# Reshaping a nanobody against a DUF1811 protein

The starting design was a nanobody that laid its CDR3 across the helices of a DUF1811 domain-containing protein from Bacillales, while CDR1 and CDR2 met the target's loops. All structures and outcomes here were computed rather than measured, so every statement about binding is a prediction.

Target sequence: MRYSDMNEIELVKETERLRREAKRKVNEGKFHEVNVLEQKYYFAKSYLMNPEDIEPGTVYHVHGEAGIFKVNFVRGVMAWGYVNNQHPEVAFPIGRLYRPDWSDKGDCNE

Starting nanobody: DVQLVESGGGLVQPGGSLRLSCAASGRIFSSNAMGWFRQAPGKEREFVVAINREGNTKDAVSLEGRFTISRDNAKNTVYLQINSLRPEDTAVYYCASVSELLWDDKPDPSVVLYWGQGTLVTVSS

In silico complex, binder last:
Amino acid sequence: MRYSDMNEIELVKETERLRREAKRKVNEGKFHEVNVLEQKYYFAKSYLMNPEDIEPGTVYHVHGEAGIFKVNFVRGVMAWGYVNNQHPEVAFPIGRLYRPDWSDKGDCNE
Amino acid sequence: DVQLVESGGGLVQPGGSLRLSCAASGRIFSSNAMGWFRQAPGKEREFVVAINREGNTKDAVSLEGRFTISRDNAKNTVYLQINSLRPEDTAVYYCASVSELLWDDKPDPSVVLYWGQGTLVTVSS
Repeated sequence: MRYSDMNEIELVKETERLRREAKRKVNEGKFHEVNVLEQKYYFAKSYLMNPEDIEPGTVYHVHGEAGIFKVNFVRGVMAWGYVNNQHPEVAFPIGRLYRPDWSDKGDCNE
Repeated sequence: DVQLVESGGGLVQPGGSLRLSCAASGRIFSSNAMGWFRQAPGKEREFVVAINREGNTKDAVSLEGRFTISRDNAKNTVYLQINSLRPEDTAVYYCASVSELLWDDKPDPSVVLYWGQGTLVTVSS
């Protein structure tokens, strides 16, 4: 079943399943497979979010990326934009985007 | 190269406070939740606190809120503030990285991806 076809209860159960599988893969030392499960987890979480909470023109941090991501637009659960203002335009599931409540430097702006 | 480096351990008196630091590589810090475990002499390593990338925290209930974690994303560093120190808090404290999927499900040592070297905290009269 595709995540876009799941309701909230089904999506929550899927995130729980992914967490159990990730624990198993960590215990087996299969860290590459944990990364794949994390990608699926953030994609499932994206369907639990309101895309309108992502603001075009705003800068976000992205789980798994070292740079900053400036959103051009959101289509479905995918945010499109540029990492560090550099081409090419890329997309991330909105569930991988975050802004710390306070800032990266001791709750201060950079 | 994955590196977690703790600092700030030492000898303190009961009732005192101490702040531990853990510096992490940027890849670890950008990808993982972070946490602290400790190991007292002759005991198994146990969970203390964790913080995810969004700033949500989880602590061990048995520690009665005396342990507070925080993170500074600009410095790729997490901190552990330990208050009202007791002799039973004597342990080696380990910084740990944990998958964002596993950080808040009663983490135990088996879910840790990477460990620091540890820093010793001794609480004695």

With each chain numbered sequentially, the nanobody's Leu101 sat among target Leu18, Arg19, Ala22, Leu37, Glu38 and Tyr41. Its Asp104 and Asp108 formed salt bridges to target Arg19 and Lys23, its Ser99 hydrogen-bonded to target Glu38, and its Leu113 and Tyr114 covered target Phe31.

## Trial 1: Arg53 to Trp, Asp105 to Tyr

In CDR2, Arg53 lay against target Tyr98 and hydrogen-bonded to it; in CDR3, Asp105 only grazed target Arg19. The calculation favored the two mutations, making this variant the incumbent, the best design so far. Trp53 packed against target His63 and Tyr98, and Tyr105 against target Arg19 and Lys23. Either ring may have helped by burying more surface.

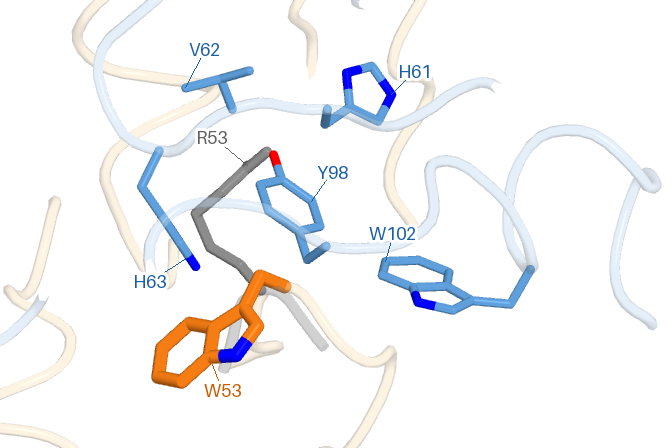
Arg53 to Trp, with the old side chain gray, the new one orange, and target residues including His63 and Tyr98 blue. Only one of the repeated predictions is pictured each time, with dashes for its possible hydrogen bonds; the text goes by what most predictions agree on, which may be fewer bonds.

## Trial 2: Gly55 to Val, Leu113 to Trp

Gly55 in CDR2 had no steady partner, while Leu113 in CDR3 now rested on target Val34. This pair was strongly disfavored. No reliable pose emerged, so strain in CDR2 or crowding by tryptophan can only be guessed at.

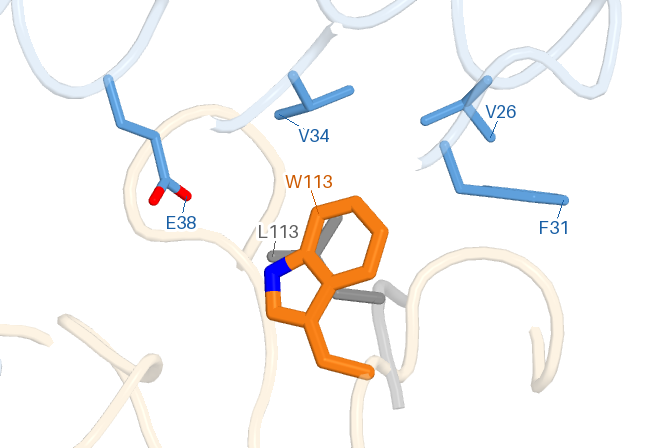
Leu113 to Trp beside target Val26, Phe31 and Val34.

## Trial 3: Leu101 to Phe, Asp104 to Glu, Leu113 to Ser

Leu101 occupied the helical site, Asp104 paired with target Arg19, and Leu113 touched target Val34. The calculation strongly disfavored the variant and could not place it confidently. Added bulk at 101 or lost packing at 113 might have contributed.

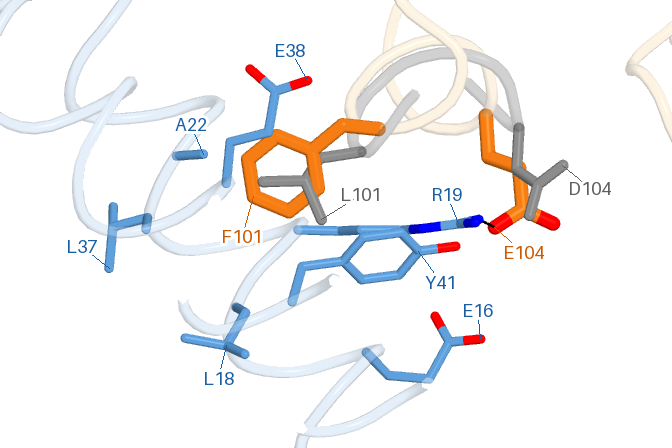
Leu101 to Phe and Asp104 to Glu near target Arg19, Ala22 and Tyr41.

## Trial 4: Glu100 to Pro, Asp104 to Ser

In CDR3, Glu100 hydrogen-bonded to target Tyr41 and His63 and formed a salt bridge with target Lys45; Asp104 formed another with target Arg19. The variant was strongly favored and became the incumbent.

Pro100 rested on target His63, and Ser104 merely brushed target Arg19. Both salt bridges were gone, but the nanobody's Leu101 regained target Leu18 and its Leu113 regained target Phe31. Proline may have steadied a well-fitting loop shape, and exposed salt bridges often repay little of their desolvation cost. Neither mutation was tested alone.

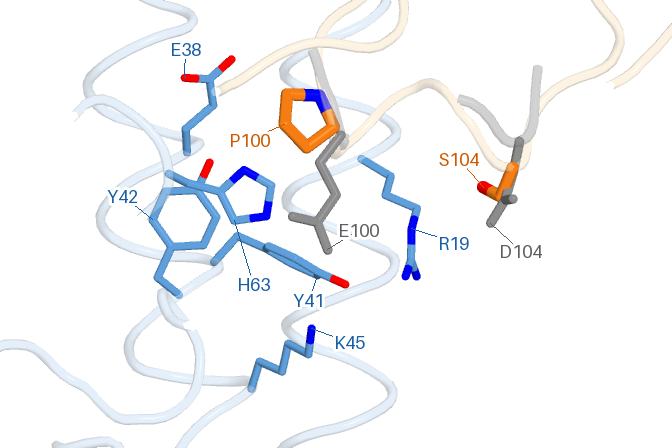
Glu100 to Pro and Asp104 to Ser with target Arg19, Tyr41, Lys45 and His63.

## Trial 5: Pro100 to Gly, Leu101 to Phe, Tyr105 to Phe

Pro100 touched target His63, Leu101 filled the helical site, and Tyr105 lay along target Arg19 and Lys23. The calculation came out heavily against this set, leaving no dependable pose. Glycine may have loosened the loop just where it had to accommodate a larger side chain.

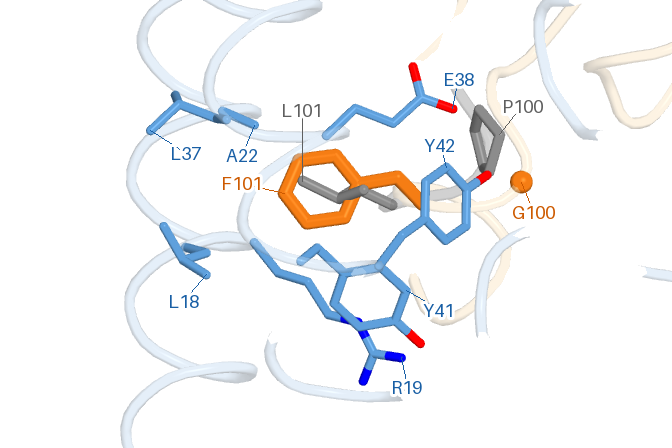
Pro100 to Gly and Leu101 to Phe near target Glu38, Tyr41 and Tyr42.

## Trial 6: Pro100 to Glu, Leu101 to Phe, Tyr105 to Asp

The same contacts were at stake, with 100 and 105 returning to their starting residues. The combination was strongly disfavored.

Glu100 recovered its salt bridge to target Lys45, and Phe101 kept leucine's partners, but Asp105 held nothing steadily. The nanobody's Ser99 also lost target Glu38, and its Leu102 lost target Ala22 and Lys23. Phenylalanine perhaps fitted only by displacing its neighbors, though the reversions could share responsibility.

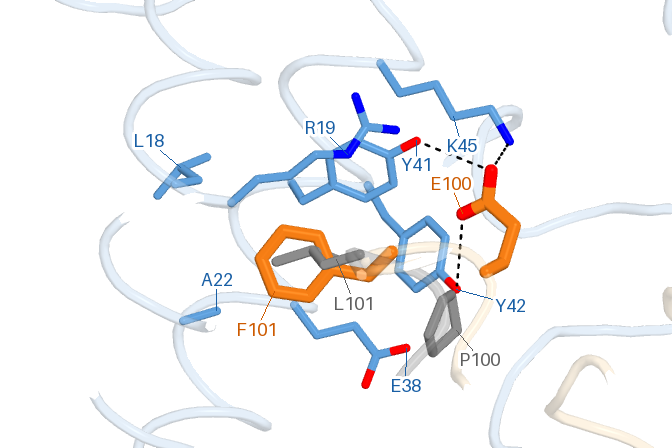
Pro100 to Glu and Leu101 to Phe with target Ala22, Tyr41 and Lys45.

## Trial 7: Ser31 to Phe, Ser104 to Asp, Asp108 to Asn

Ser31 in CDR1 hydrogen-bonded to the backbone of target Gly64 and, through its own backbone, to target His63. Ser104 grazed target Arg19, and Asp108 no longer had a steady partner. Strongly disfavored by the calculation, this variant had no trustworthy pose. A phenyl ring cannot replace serine's hydroxyl and may have crowded the target loop.

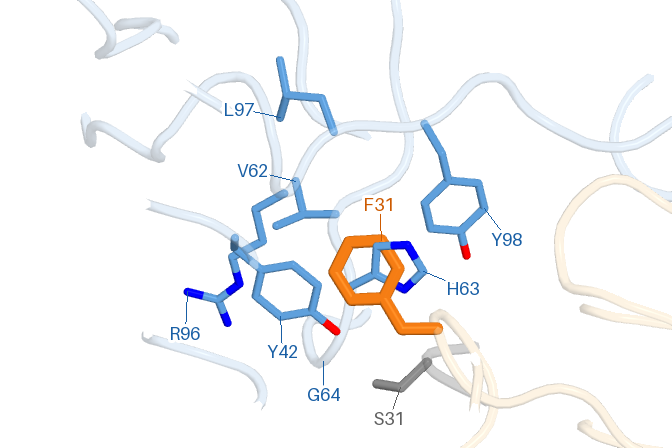
Ser31 to Phe, overlaid on the earlier design's pose, near target His63, Gly64 and Tyr98.

## Trial 8: Arg27 to Leu, Ser104 to Ile, Val111 to Leu

Arg27 in CDR1 leaned on target Gly64. In CDR3, Ser104 skimmed target Arg19, and Val111 skimmed target Lys23 and Val26. The calculation strongly disfavored these hydrophobic replacements. With the pose unresolved, no contacts explained why.

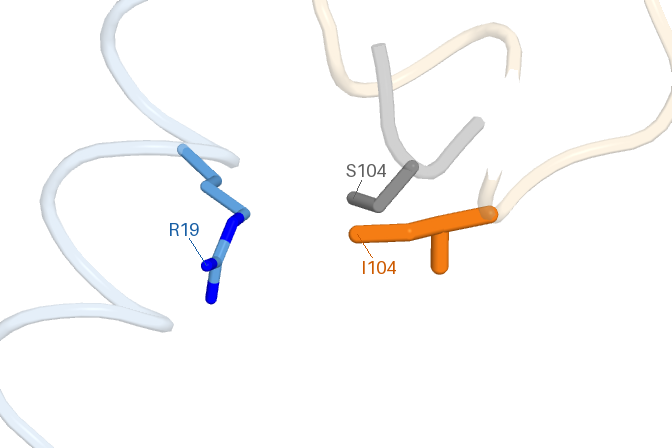
Ser104 to Ile, overlaid on the earlier design's pose, beside target Arg19.

## Trial 9: Arg27 to Thr, Leu101 to Ile, Tyr105 to Leu

Arg27 touched target Gly64, Leu101 spanned the helical site, and Tyr105 covered target Arg19 and Lys23. This set was favored and became the incumbent.

Thr27 had no lasting contact, and Leu105 kept only target Arg19. Ile101 retained target Leu18, Arg19, Ala22 and Tyr41 and added a backbone hydrogen bond to that arginine, which the nanobody's Leu102 now touched too. A closer fit there may have outweighed the lost contacts.

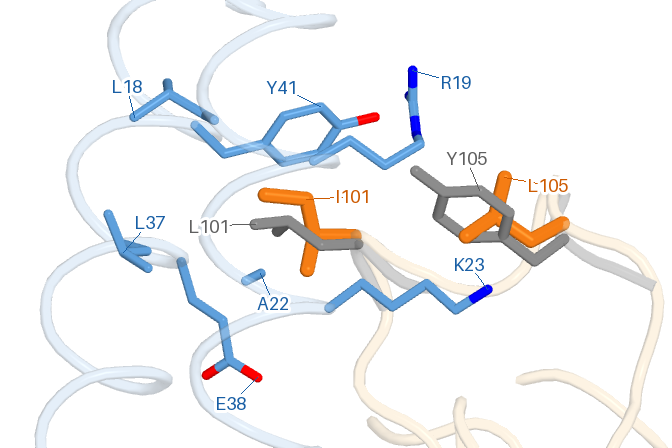
Leu101 to Ile and Tyr105 to Leu among target Leu18, Arg19, Lys23 and Tyr41.

## Trial 10: Gly55 to Tyr, Val111 to Gln, Tyr114 to Ser

Gly55 scarcely reached target Asp101, Val111 rested on target Lys23, and Tyr114 on target Phe31. The calculation disfavored the mutations. Tyr55 packed against target Asp101, but Gln111 made only glancing contacts, Ser114 made no steady one, and Ile101 lost target Leu18 and Arg19. The CDR2 gain apparently did not repay the lost helical packing.

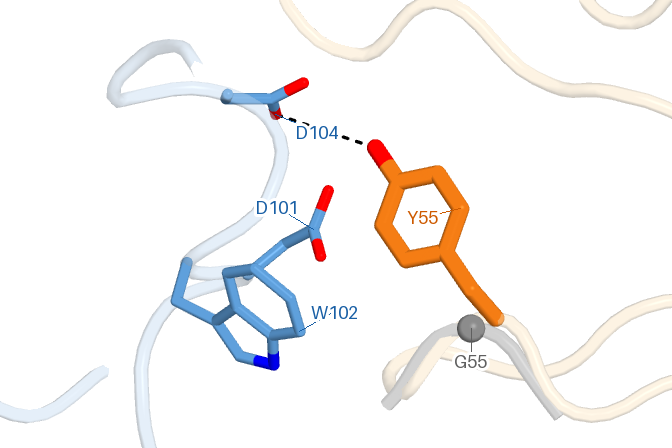
Gly55 to Tyr beside target Asp101, Trp102 and Asp104.

## Trial 11: Ser31 to Tyr, Ser99 to Arg, Ser110 to Ile

Each serine made hydrogen bonds: Ser31 to target His63 and Gly64, Ser99 to target Glu38, and Ser110 to target Lys23. Replacing them was strongly disfavored, and the pose became uncertain. These polar sites plausibly lacked room for large side chains.

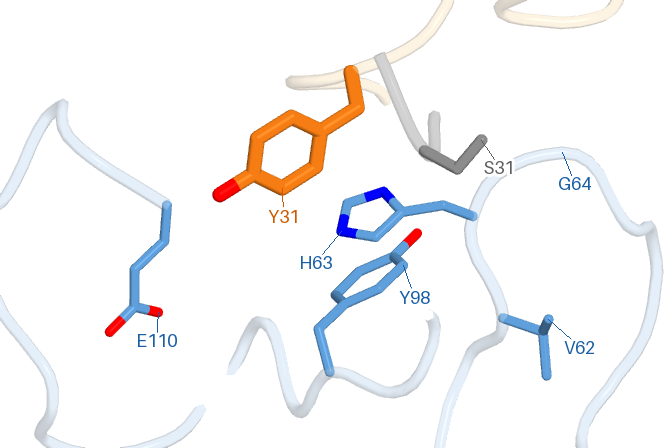
Ser31 to Tyr near target His63, Gly64 and Tyr98.

## Trial 12: Leu102 to Glu, Val111 to Ile

Leu102 lay over target Arg19, Ala22 and Lys23, and Val111 touched the same lysine. The calculation strongly disfavored the pair and found no convincing pose. Despite its basic residues, this patch probably offered mostly hydrocarbon, a poor setting for a carboxylate.

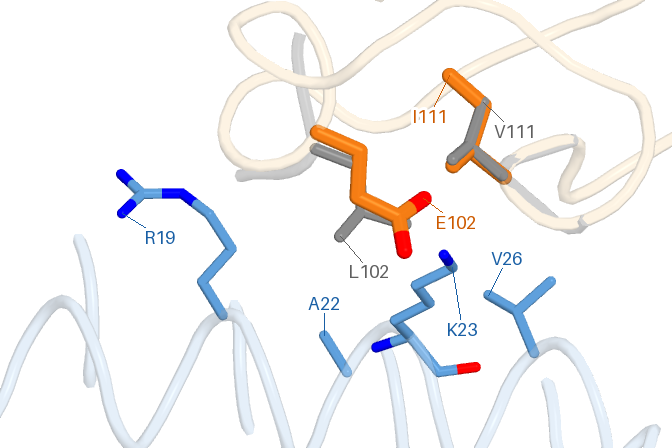
Leu102 to Glu and Val111 to Ile, overlaid on the earlier design's pose, with target Arg19, Ala22 and Lys23.

## Trial 13: Ile28 to Thr, Ser30 to Glu, Ser99 to Leu

In CDR1, Ile28 had no regular partner and Ser30 brushed target Tyr98; Ser99 hydrogen-bonded to target Glu38. The variant was disfavored. Thr28 reached target Gly64, and the Glu30 backbone bonded to target Tyr98, but Leu99 could only pack against the target glutamate. Losing that hydrogen bond, along with contacts to target Val34 and Phe31, may have cost more than CDR1 gained.

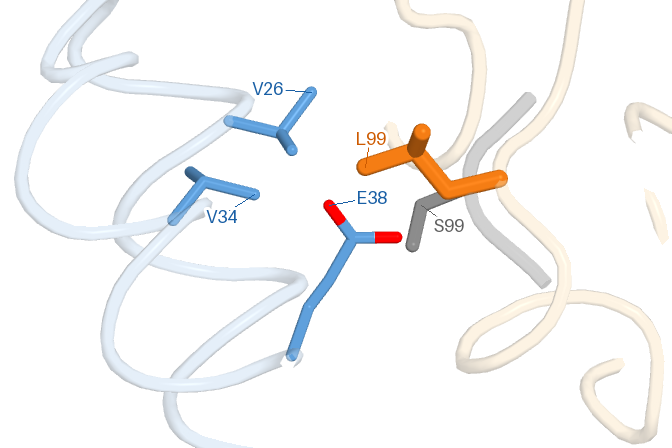
Ser99 to Leu with target Val26, Val34 and Glu38.

## Trial 14: Ser99 to Lys, Leu105 to Ala

Ser99 held target Glu38, and Leu105 rested on target Arg19. The calculation disfavored this pair, although Lys99 formed a salt bridge with target Glu38 and a hydrogen bond to target Asn35. Ala105 had no steady contact, and the nanobody's Leu113 lost target Val34, suggesting that the charge pair did not compensate for lost packing.

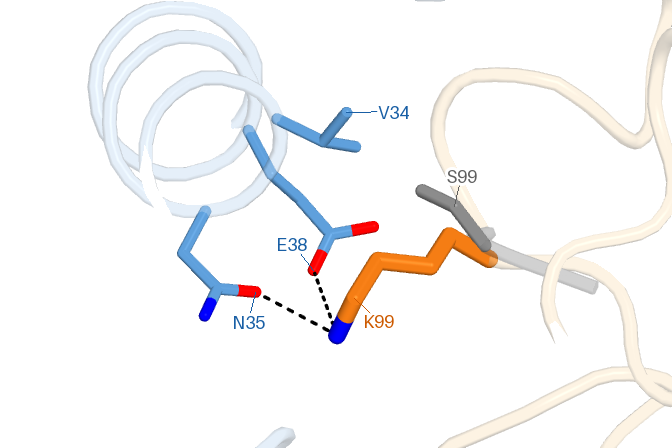
Ser99 to Lys with target Val34, Asn35 and Glu38.

## Trial 15: Ile28 to Ser, Ser31 to Asn, Trp53 to Ala

Ile28 lacked a steady contact, Ser31 bonded to target His63 and Gly64, and Trp53 covered target His63 and Tyr98. These mutations were disfavored. Ser28 remained unengaged and Asn31 hydrogen-bonded to target Glu38 and His63, but Ala53 kept only target Tyr98. The nanobody's Pro100 also left the histidine, so reduced packing there was a plausible cause.

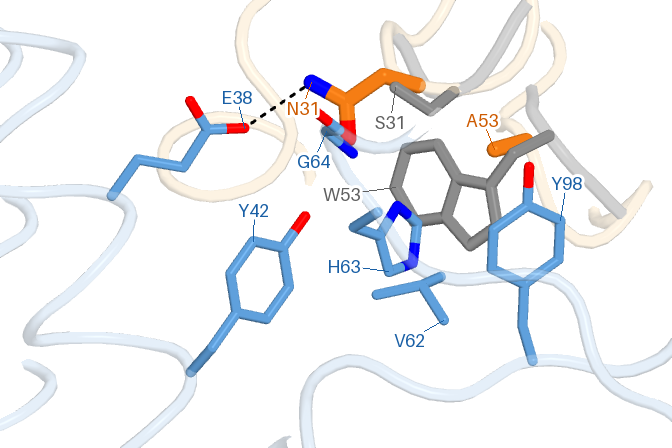
Ser31 to Asn and Trp53 to Ala near target Glu38, His63 and Tyr98.

## Trial 16: Ser31 to Leu, Ser99 to Glu

Ser31 engaged target His63 and Gly64, and Ser99 engaged target Glu38. The calculation strongly disfavored the replacements and gave no reliable placement. Glu99 may have repelled the target glutamate, while Leu31 offered no side-chain hydrogen bond.

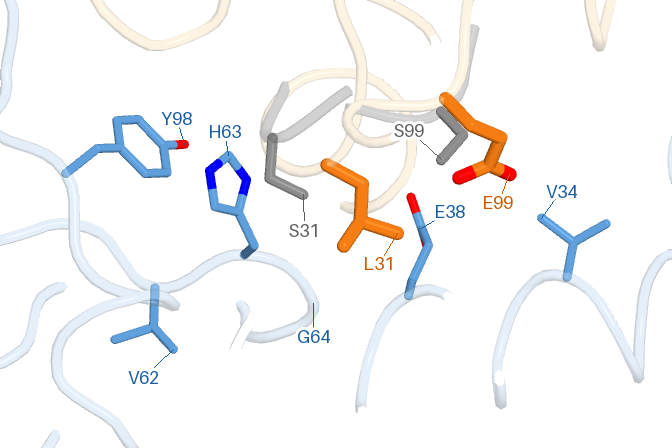
Ser31 to Leu and Ser99 to Glu near target Glu38, His63 and Gly64.

## Trial 17: Ile101 to Leu, Leu105 to Tyr, Leu113 to Gln

Ile101 contacted target Leu18, Arg19, Ala22 and Tyr41; Leu105 touched target Arg19; and Leu113 covered target Phe31 and Val34. Favored by the calculation, this variant became the incumbent.

Leu101 packed against target Ala22, Leu37, Glu38 and Tyr41, Tyr105 spanned target Arg19 and Lys23, and Gln113 kept target Phe31. The nanobody's Ser30 gained hydrogen bonds to the backbone of target Gly64 and Glu65, although its Ser31 and Ser104 each gave up a bond. The benefit may have come from a broader resettling of the interface.

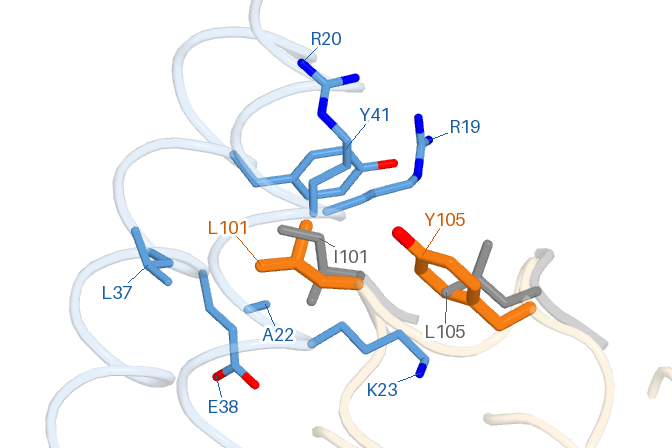
Ile101 to Leu and Leu105 to Tyr among target Arg19, Lys23, Leu37 and Tyr41.

## The resulting design and what the target wants

The trial 17 design was the best overall and was strongly favored over the start. It carried Arg27 to Thr, Arg53 to Trp, Glu100 to Pro, Asp104 to Ser, Asp105 to Tyr and Leu113 to Gln.

Final nanobody: DVQLVESGGGLVQPGGSLRLSCAASGTIFSSNAMGWFRQAPGKEREFVVAINWEGNTKDAVSLEGRFTISRDNAKNTVYLQINSLRPEDTAVYYCASVSPLLWSYKPDPSVVQYWGQGTLVTVSS

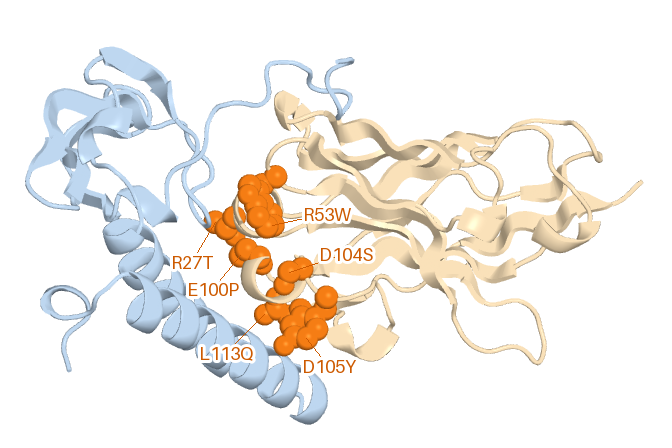
The final complex, with the target pale blue, the nanobody pale orange, and side chains that differ from the start as orange spheres.

Because mutations always came in groups, the preferences at single positions remain inferences. The predictions favored a largely nonpolar CDR3 face against the target helices: proline at 100, leucine or isoleucine at 101, leucine at 102, and tyrosine or leucine at 105, with serine accepted at 104. They also favored tryptophan at 53 against target His63 and Tyr98, tyrosine at 114 against target Phe31, and small hydrogen-bonding serines at 31 and 99.

The predictions went against every variant with phenylalanine at 101, a larger residue at 31, 55 or 99, or glutamate at 102. Adding a salt bridge was not enough to improve predicted binding; close packing, supported by short polar side chains, appeared to matter more.